Our target was a DUF6894 domain-containing protein from Bradyrhizobium.

Target sequence: MKFYFDIKDDFFAAVDEDGVDLPGPEAAEREAIAMATSIARDVASAKGTQVFITVRNEKHPLLELSVTVARKALT

Starting nanobody, numbered sequentially along the chain: QWQLVESGGGLVQAGGSLRLSCTASGFTGTLLTTGWYRQTAGNEREWVAFIIRGSLKIYADSVKGRFTISRDNAKNTVYLQMNSLKPEDTAVYYCAAREDPDEPLSWGQGTPVTVSS

Every structure and every change in binding that follows was computed, not measured.

## Round 1: T33S+R53N

After T33S+R53N, the binder was predicted to bind more loosely. In the starting design, its T33, in CDR1, only grazed the target's S38 and D42, while its R53, in CDR2, lay against the target's helical residue E31 and formed a salt bridge with it. The variant could not be placed reliably on the target. Losing the charge pair was a plausible cause, but two residues had changed together. We kept the starting design.

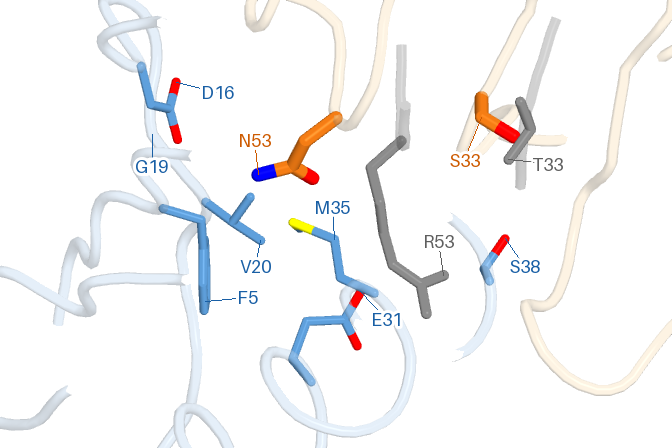
T33S+R53N near target V20, E31, M35 and S38, with old side chains in gray, new ones in orange and target residues in blue. These views use one predicted model apiece and draw its polar contacts as dashes; the description keeps to bonds found in a majority of the models.

## Round 2: L56F

The L56F variant was predicted to bind worse, and it was dropped. The binder's L56, in CDR2, had nestled against I7, D16 and M35 of the target. With phenylalanine there, no dependable binding arrangement emerged. Both side chains are hydrophobic, so the difficulty may have been the size and rigidity of the ring.

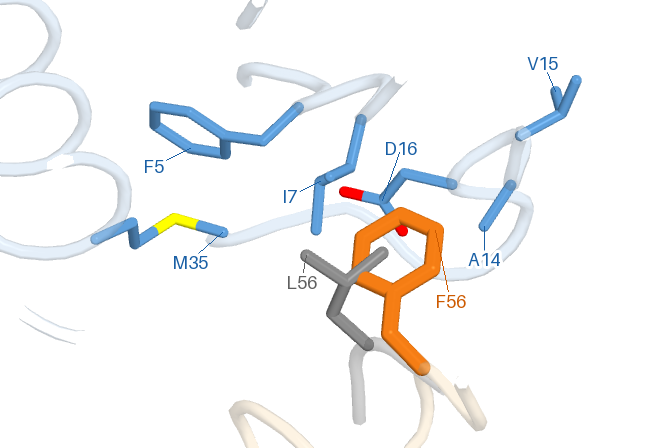
L56F among target F5, I7, A14, V15, D16 and M35.

## Round 3: F50G+S55E

For F50G+S55E, the computed change in binding was a decrease. Within CDR2, F50 had rested on the target's D42, and S55 on the target's loop residue D18. The variant's position was uncertain, but chemistry offered two suspects: glycine removed an entire aromatic surface, and glutamate brought a negative charge toward an aspartate. Neither mutation was kept.

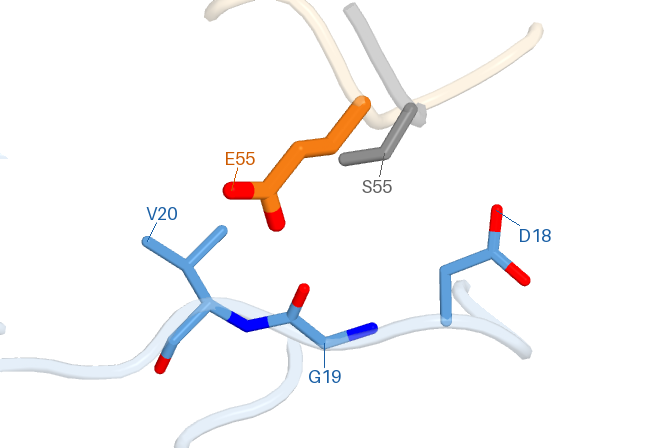
S55E beside target D18, G19 and V20, with the variant laid onto the earlier design's pose.

## Round 4: T33Y+R98Y

Following T33Y+R98Y, predicted affinity fell relative to the best design so far, still the starting one. The binder's R98, in CDR3, had formed a salt bridge with the target's D42, although it also sat near the like charge of the target's R41. Tyrosine could not replace that bridge, and a second ring at the lightly engaged binder position 33 may have crowded the target helix. Without a trustworthy complex, both ideas remained guesses.

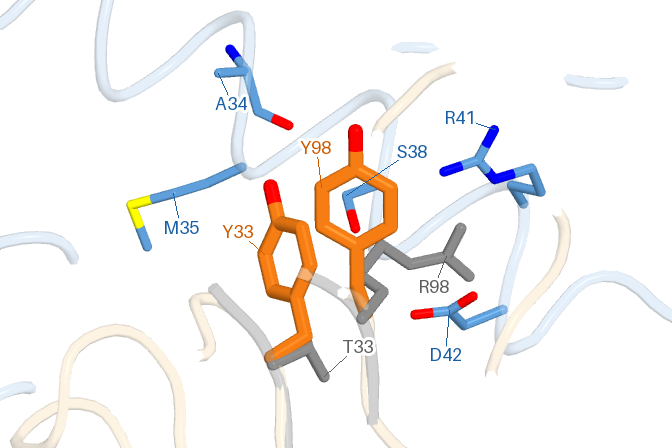
T33Y+R98Y superimposed on the earlier design's pose, near target S38, R41 and D42.

## Round 5: E103D

In terms of predicted binding, E103D left the binder on par with the best design so far. The binder's E103, in CDR3, made a backbone hydrogen bond to the target's R41, and aspartate made the same bond. A main-chain contact need not depend on side-chain length, which probably explained the tie. Ties were not carried forward.

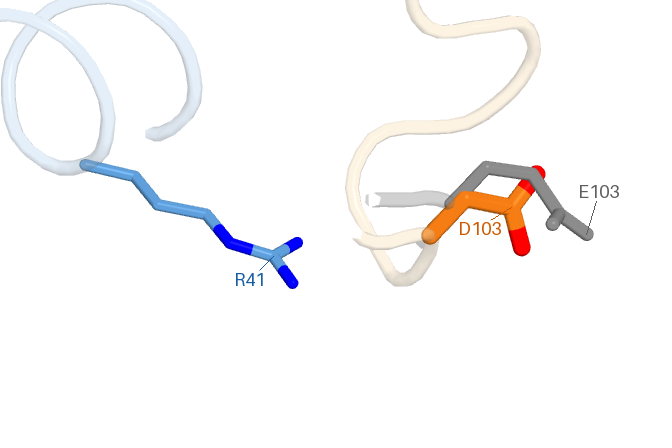
E103D next to the target's R41.

## Round 6: R53G

Applied to this binder, R53G was predicted to be detrimental, and it was discarded. Glycine took away the side chain that had both touched the target's E31 and paired with its charge, and the binder no longer settled convincingly on the target. Here we had position 53 in isolation. The result suggested that the interaction with E31 mattered, though glycine could also have loosened the CDR2 loop.

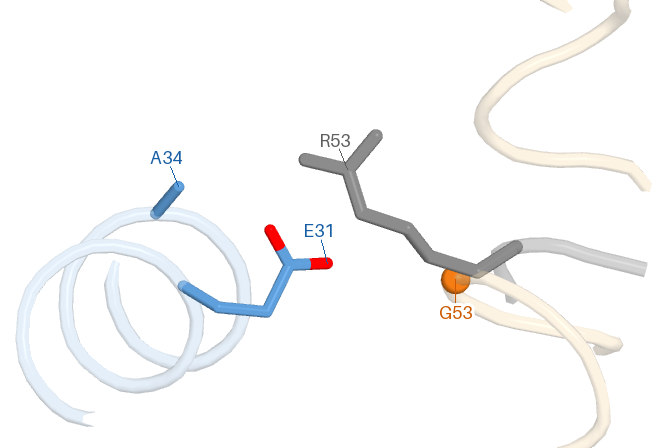
R53G overlaid on the earlier design's pose, with target E31 and A34.

## Round 7: E103V

After E103V, the binder was expected to bind much as before. The backbone hydrogen bond from binder position 103 to the target's R41 gave way to a glancing contact. So the charge and the bond both went at little apparent cost, implying that this position contributed little. We stayed with glutamate.

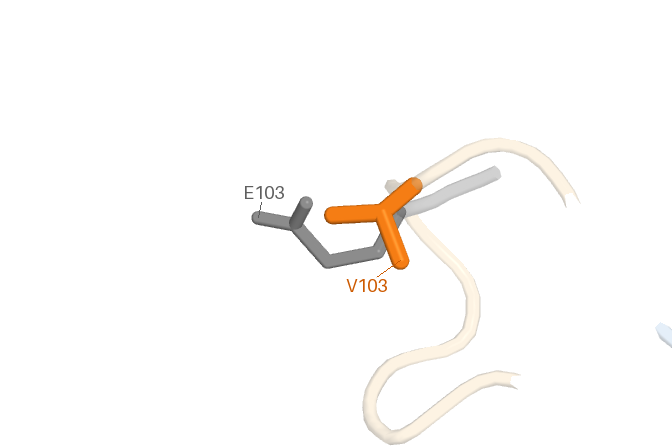
E103V, with no target residue close enough to be drawn.

## Round 8: R53L+L56I

The R53L+L56I variant was modelled as a poorer binder and set aside. Leucine at binder position 53 could not form the salt bridge to the target's E31. Isoleucine at 56 moved the branch point of a side chain that had fitted against the target's I7, D16 and M35. No reliable complex came out, and this round alone could not separate the two effects.

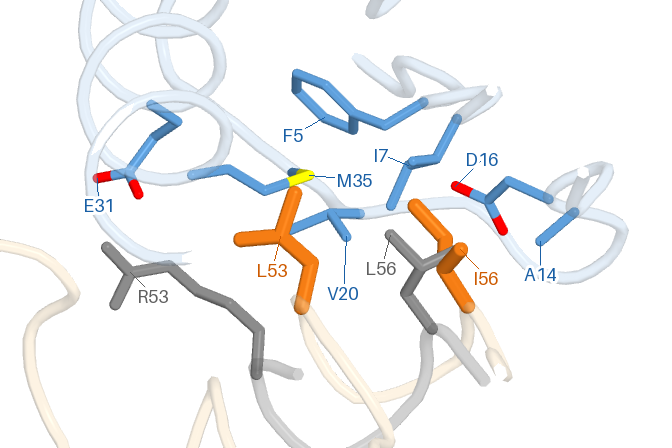
R53L+L56I with target residues including I7, D16, V20, E31 and M35.

## Round 9: R53G+P101F

The computed effect of R53G+P101F was a loss of binding, so neither mutation stayed. The binder's P101, in CDR3, had made a backbone hydrogen bond to the target's R41, and its R53 had paired with the target's E31. The new contacts were too uncertain to read. Since R53G had been unfavorable by itself, we learned little about the phenylalanine.

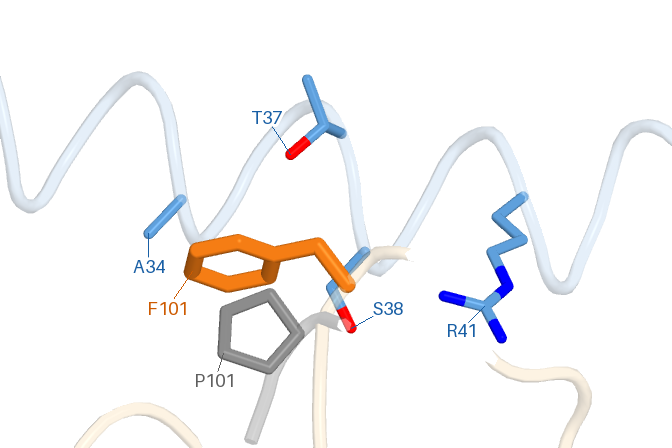
P101F near target A34, T37, S38 and R41.

## Round 10: Y59T

Following Y59T, predicted affinity held at the level of the best design so far. The binder's Y59, at the end of CDR2, only brushed the target's F12, and threonine did likewise. Apparently the large ring had been doing little for the interface. The starting design remained in place.

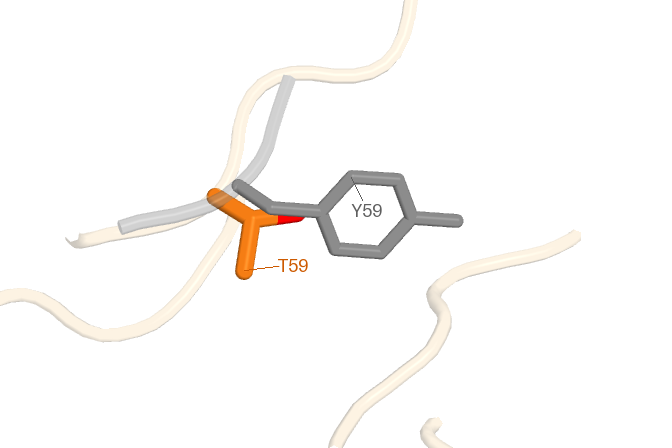
Y59T, with no target residue near enough to appear.

## Round 11: R53L+R98K

As far as predicted binding went, R53L+R98K made the binder inferior to the best design so far. Both arginines had formed salt bridges, R53 with the target's E31 and R98 with the target's D42. Leucine removed one charge, while lysine kept the other with a shorter reach and fewer ways to hydrogen bond. Either could have hurt, and the variant had no well-defined placement to tell us which. It was dropped.

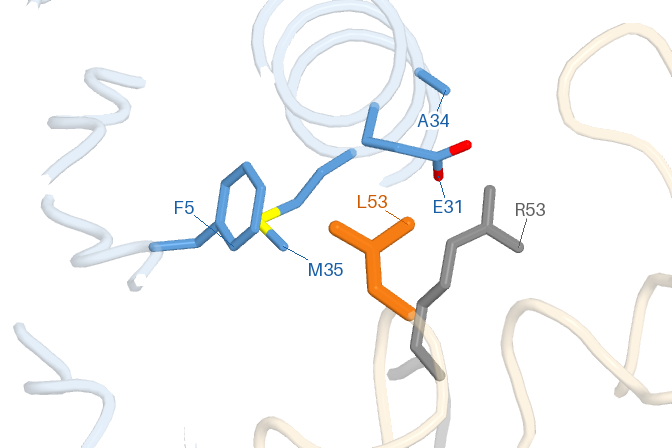
R53L near target F5, E31, A34 and M35.

## Round 12: G54K

In this binder, G54K was predicted to be beneficial. The CDR2 glycine had made no steady contact with the target, whereas lysine lay against the target's D18. Next door, the binder's S55 gained hydrogen bonds to D18, including through its backbone, and the binder's F50 picked up the target's V43. A positive side chain plausibly suited this acidic loop, although no salt bridge appeared. G54K was carried forward as the best design so far.

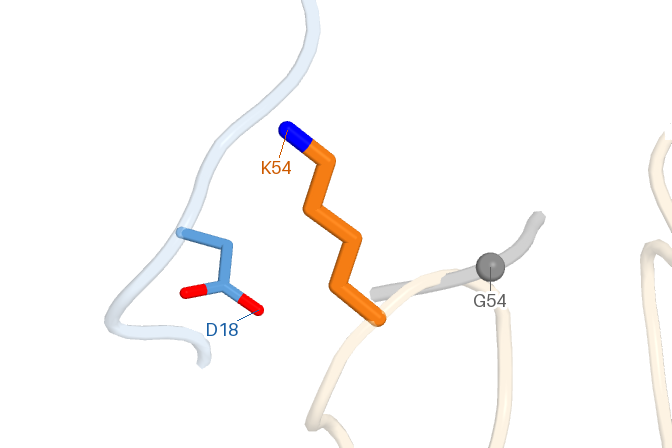
G54K beside the target's D18.

## Round 13: L56I

After L56I, the G54K design was predicted to bind about as well as before. Isoleucine kept the target's I7 and D16 but lost A14. Elsewhere, the binder's R53 reached the target's M35, while its S55, I58 and L105 gave up some contact. A similarly sized aliphatic residue thus seemed tolerable, which pointed to R53L as the likelier problem in round 8, though the background differed. We kept leucine.

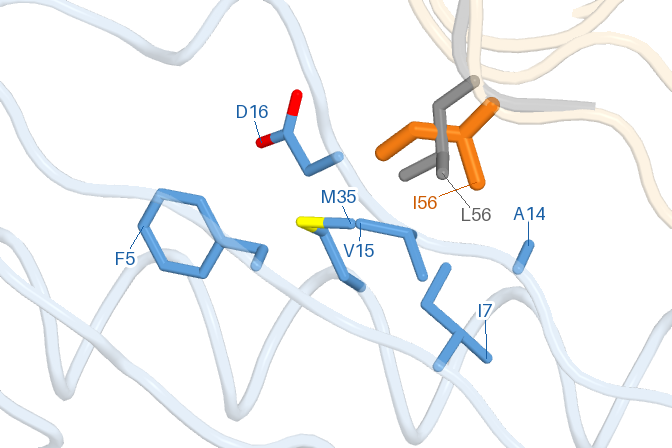
L56I among target F5, I7, A14, V15, D16 and M35.

## Round 14: L56K+K57W

The L56K+K57W variant was predicted to bind far worse, and it was rejected. The binder's L56 had been tucked against the target's I7, A14 and D16, whereas its K57 scarcely reached A14. No credible arrangement of the complex remained. Putting a charge into a largely hydrophobic patch is usually costly and seemed the likelier cause, but the bulky tryptophan could not be cleared.

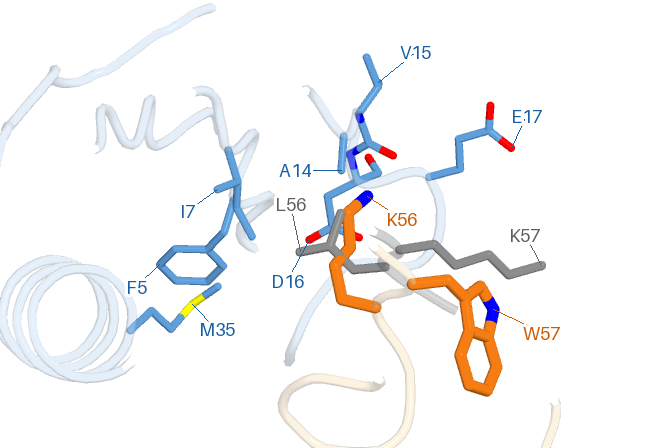
L56K+K57W with target residues including F5, I7, A14, D16 and E17.

## Round 15: K57L+P101T

For K57L+P101T, computed binding showed essentially no change. Leucine at binder position 57 still only skimmed the target's A14. Threonine at 101 kept proline's contact with the target's A34 and its backbone bond to R41, and added the target's S38. The binder's R53 gained the target's M35, but its S55 lost the backbone bond to D18, and its I58 lost the target's I7. These shifts may have cancelled out, and the pair was not retained.

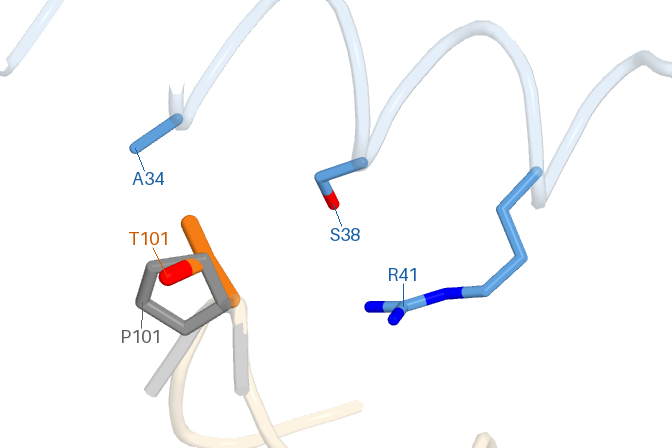
P101T near target A34, S38 and R41.

## Round 16: P101F+L105F

Following P101F+L105F, predicted affinity rose above that of the best design so far. Both mutations were in CDR3. The binder's F101 spread across A34, M35 and S38 of the target helix, where proline had covered only A34, and it preserved the backbone bond to the target's R41. The binder's F105 leaned on the target's D42, just as leucine had. The broader coverage made F101 an attractive explanation, but neither mutation was tested alone. Both joined G54K.

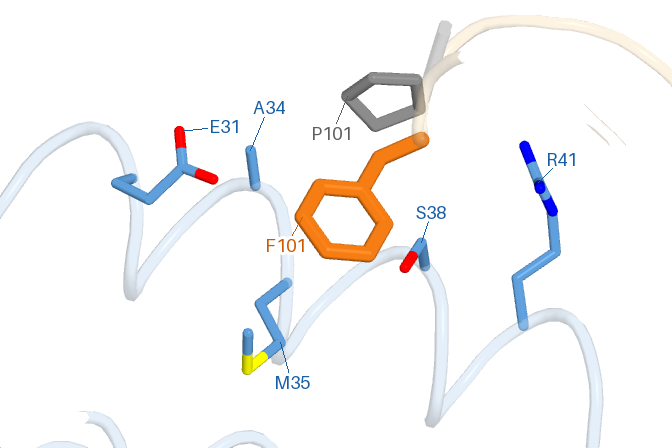
P101F alongside target E31, A34, M35, S38 and R41.

## Round 17: R53Y

In terms of modelled binding, R53Y left the binder far inferior to the best design so far. Arginine had touched the target's V20 and formed the salt bridge with E31. Tyrosine lay against the target's V20, E31 and M35, and even hydrogen bonded to E31, yet the charge pair was gone. The binder's K54 and S55 also lost backbone bonds to the target's D18. Extra packing and a neutral hydrogen bond apparently could not repay those losses, and the mutation was discarded.

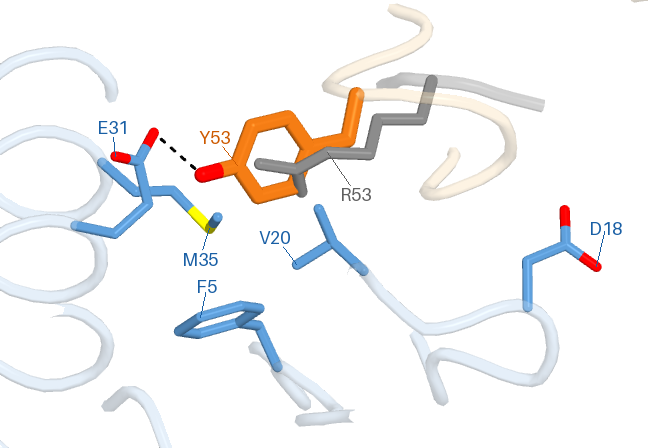
R53Y among target F5, D18, V20, E31 and M35.

## Round 18: L32K+R53L

Applied together, L32K+R53L were predicted to benefit binding, and both were kept. The binder's L32, in CDR1, had lacked any steady target contact, but lysine there formed a salt bridge with the target's E31. Leucine at 53 settled against the target's F5, V20 and M35. The binder's L56 gained the target's F5 and V15, and its F101 gained E31. Meanwhile its K54 and S55 lost their backbone bonds to D18, and its I58 lost the target's I7.

Those same backbone bonds had gone in round 17, so their loss alone probably did not explain that result. Every earlier replacement of R53 had removed E31's positive partner without supplying another. Here K32 seemed to take over that job, freeing position 53 for hydrophobic contact, although L32K was never tried alone.

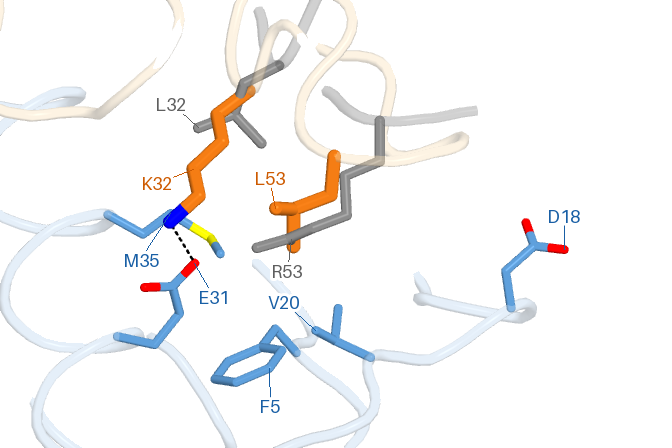
L32K+R53L near target F5, D18, V20, E31 and M35.

## The final design and what the target favored

The best design overall carried L32K+R53L+G54K+P101F+L105F. It was predicted to bind far better than the start, with a confidently modelled interface.

Final sequence: QWQLVESGGGLVQAGGSLRLSCTASGFTGTLKTTGWYRQTAGNEREWVAFIILKSLKIYADSVKGRFTISRDNAKNTVYLQMNSLKPEDTAVYYCAAREDFDEPFSWGQGTPVTVSS

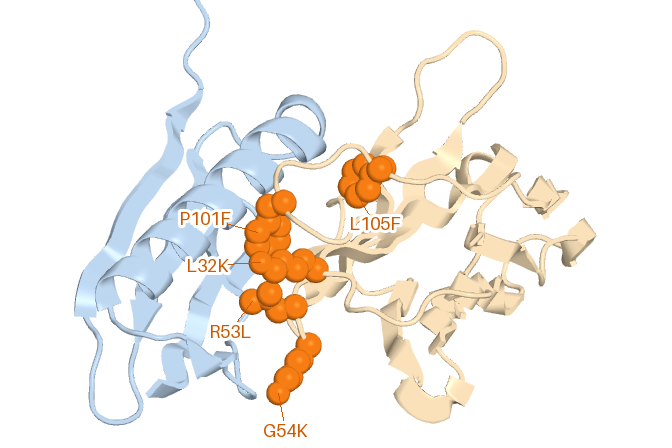
The whole final complex, with the target in pale blue, the binder in pale orange and the side chains that differ from the start as orange spheres.

So what did this target want? The predictions favored, first, a positive partner for its E31, supplied by the binder's R53 or by K32 alongside a leucine at 53. They also favored lysine at binder position 54, with S55 beside it, against the target's D18. The binder's R98 paired with the target's D42, though it was only ever changed along with another residue.

Second, they favored hydrophobic side chains of suitable shape: leucine or isoleucine at binder position 56, against the target's I7, and phenylalanines at 101 and 105, taken together, along the target helix. The binder's W47, F50, I52 and I58 completed the packing around the target's F12, M35, I39 and V43, but none was tested individually. Binder positions 59 and 103 seemed permissive, and 57 appeared to accept leucine.

The predictions argued against leaving the target's E31 without a countercharge and against an aromatic ring at binder position 56. Less certainly, because the mutations came in pairs, they disfavored a charge at 56, stripping the ring from 50, and an acidic residue at 55 facing the target's D18.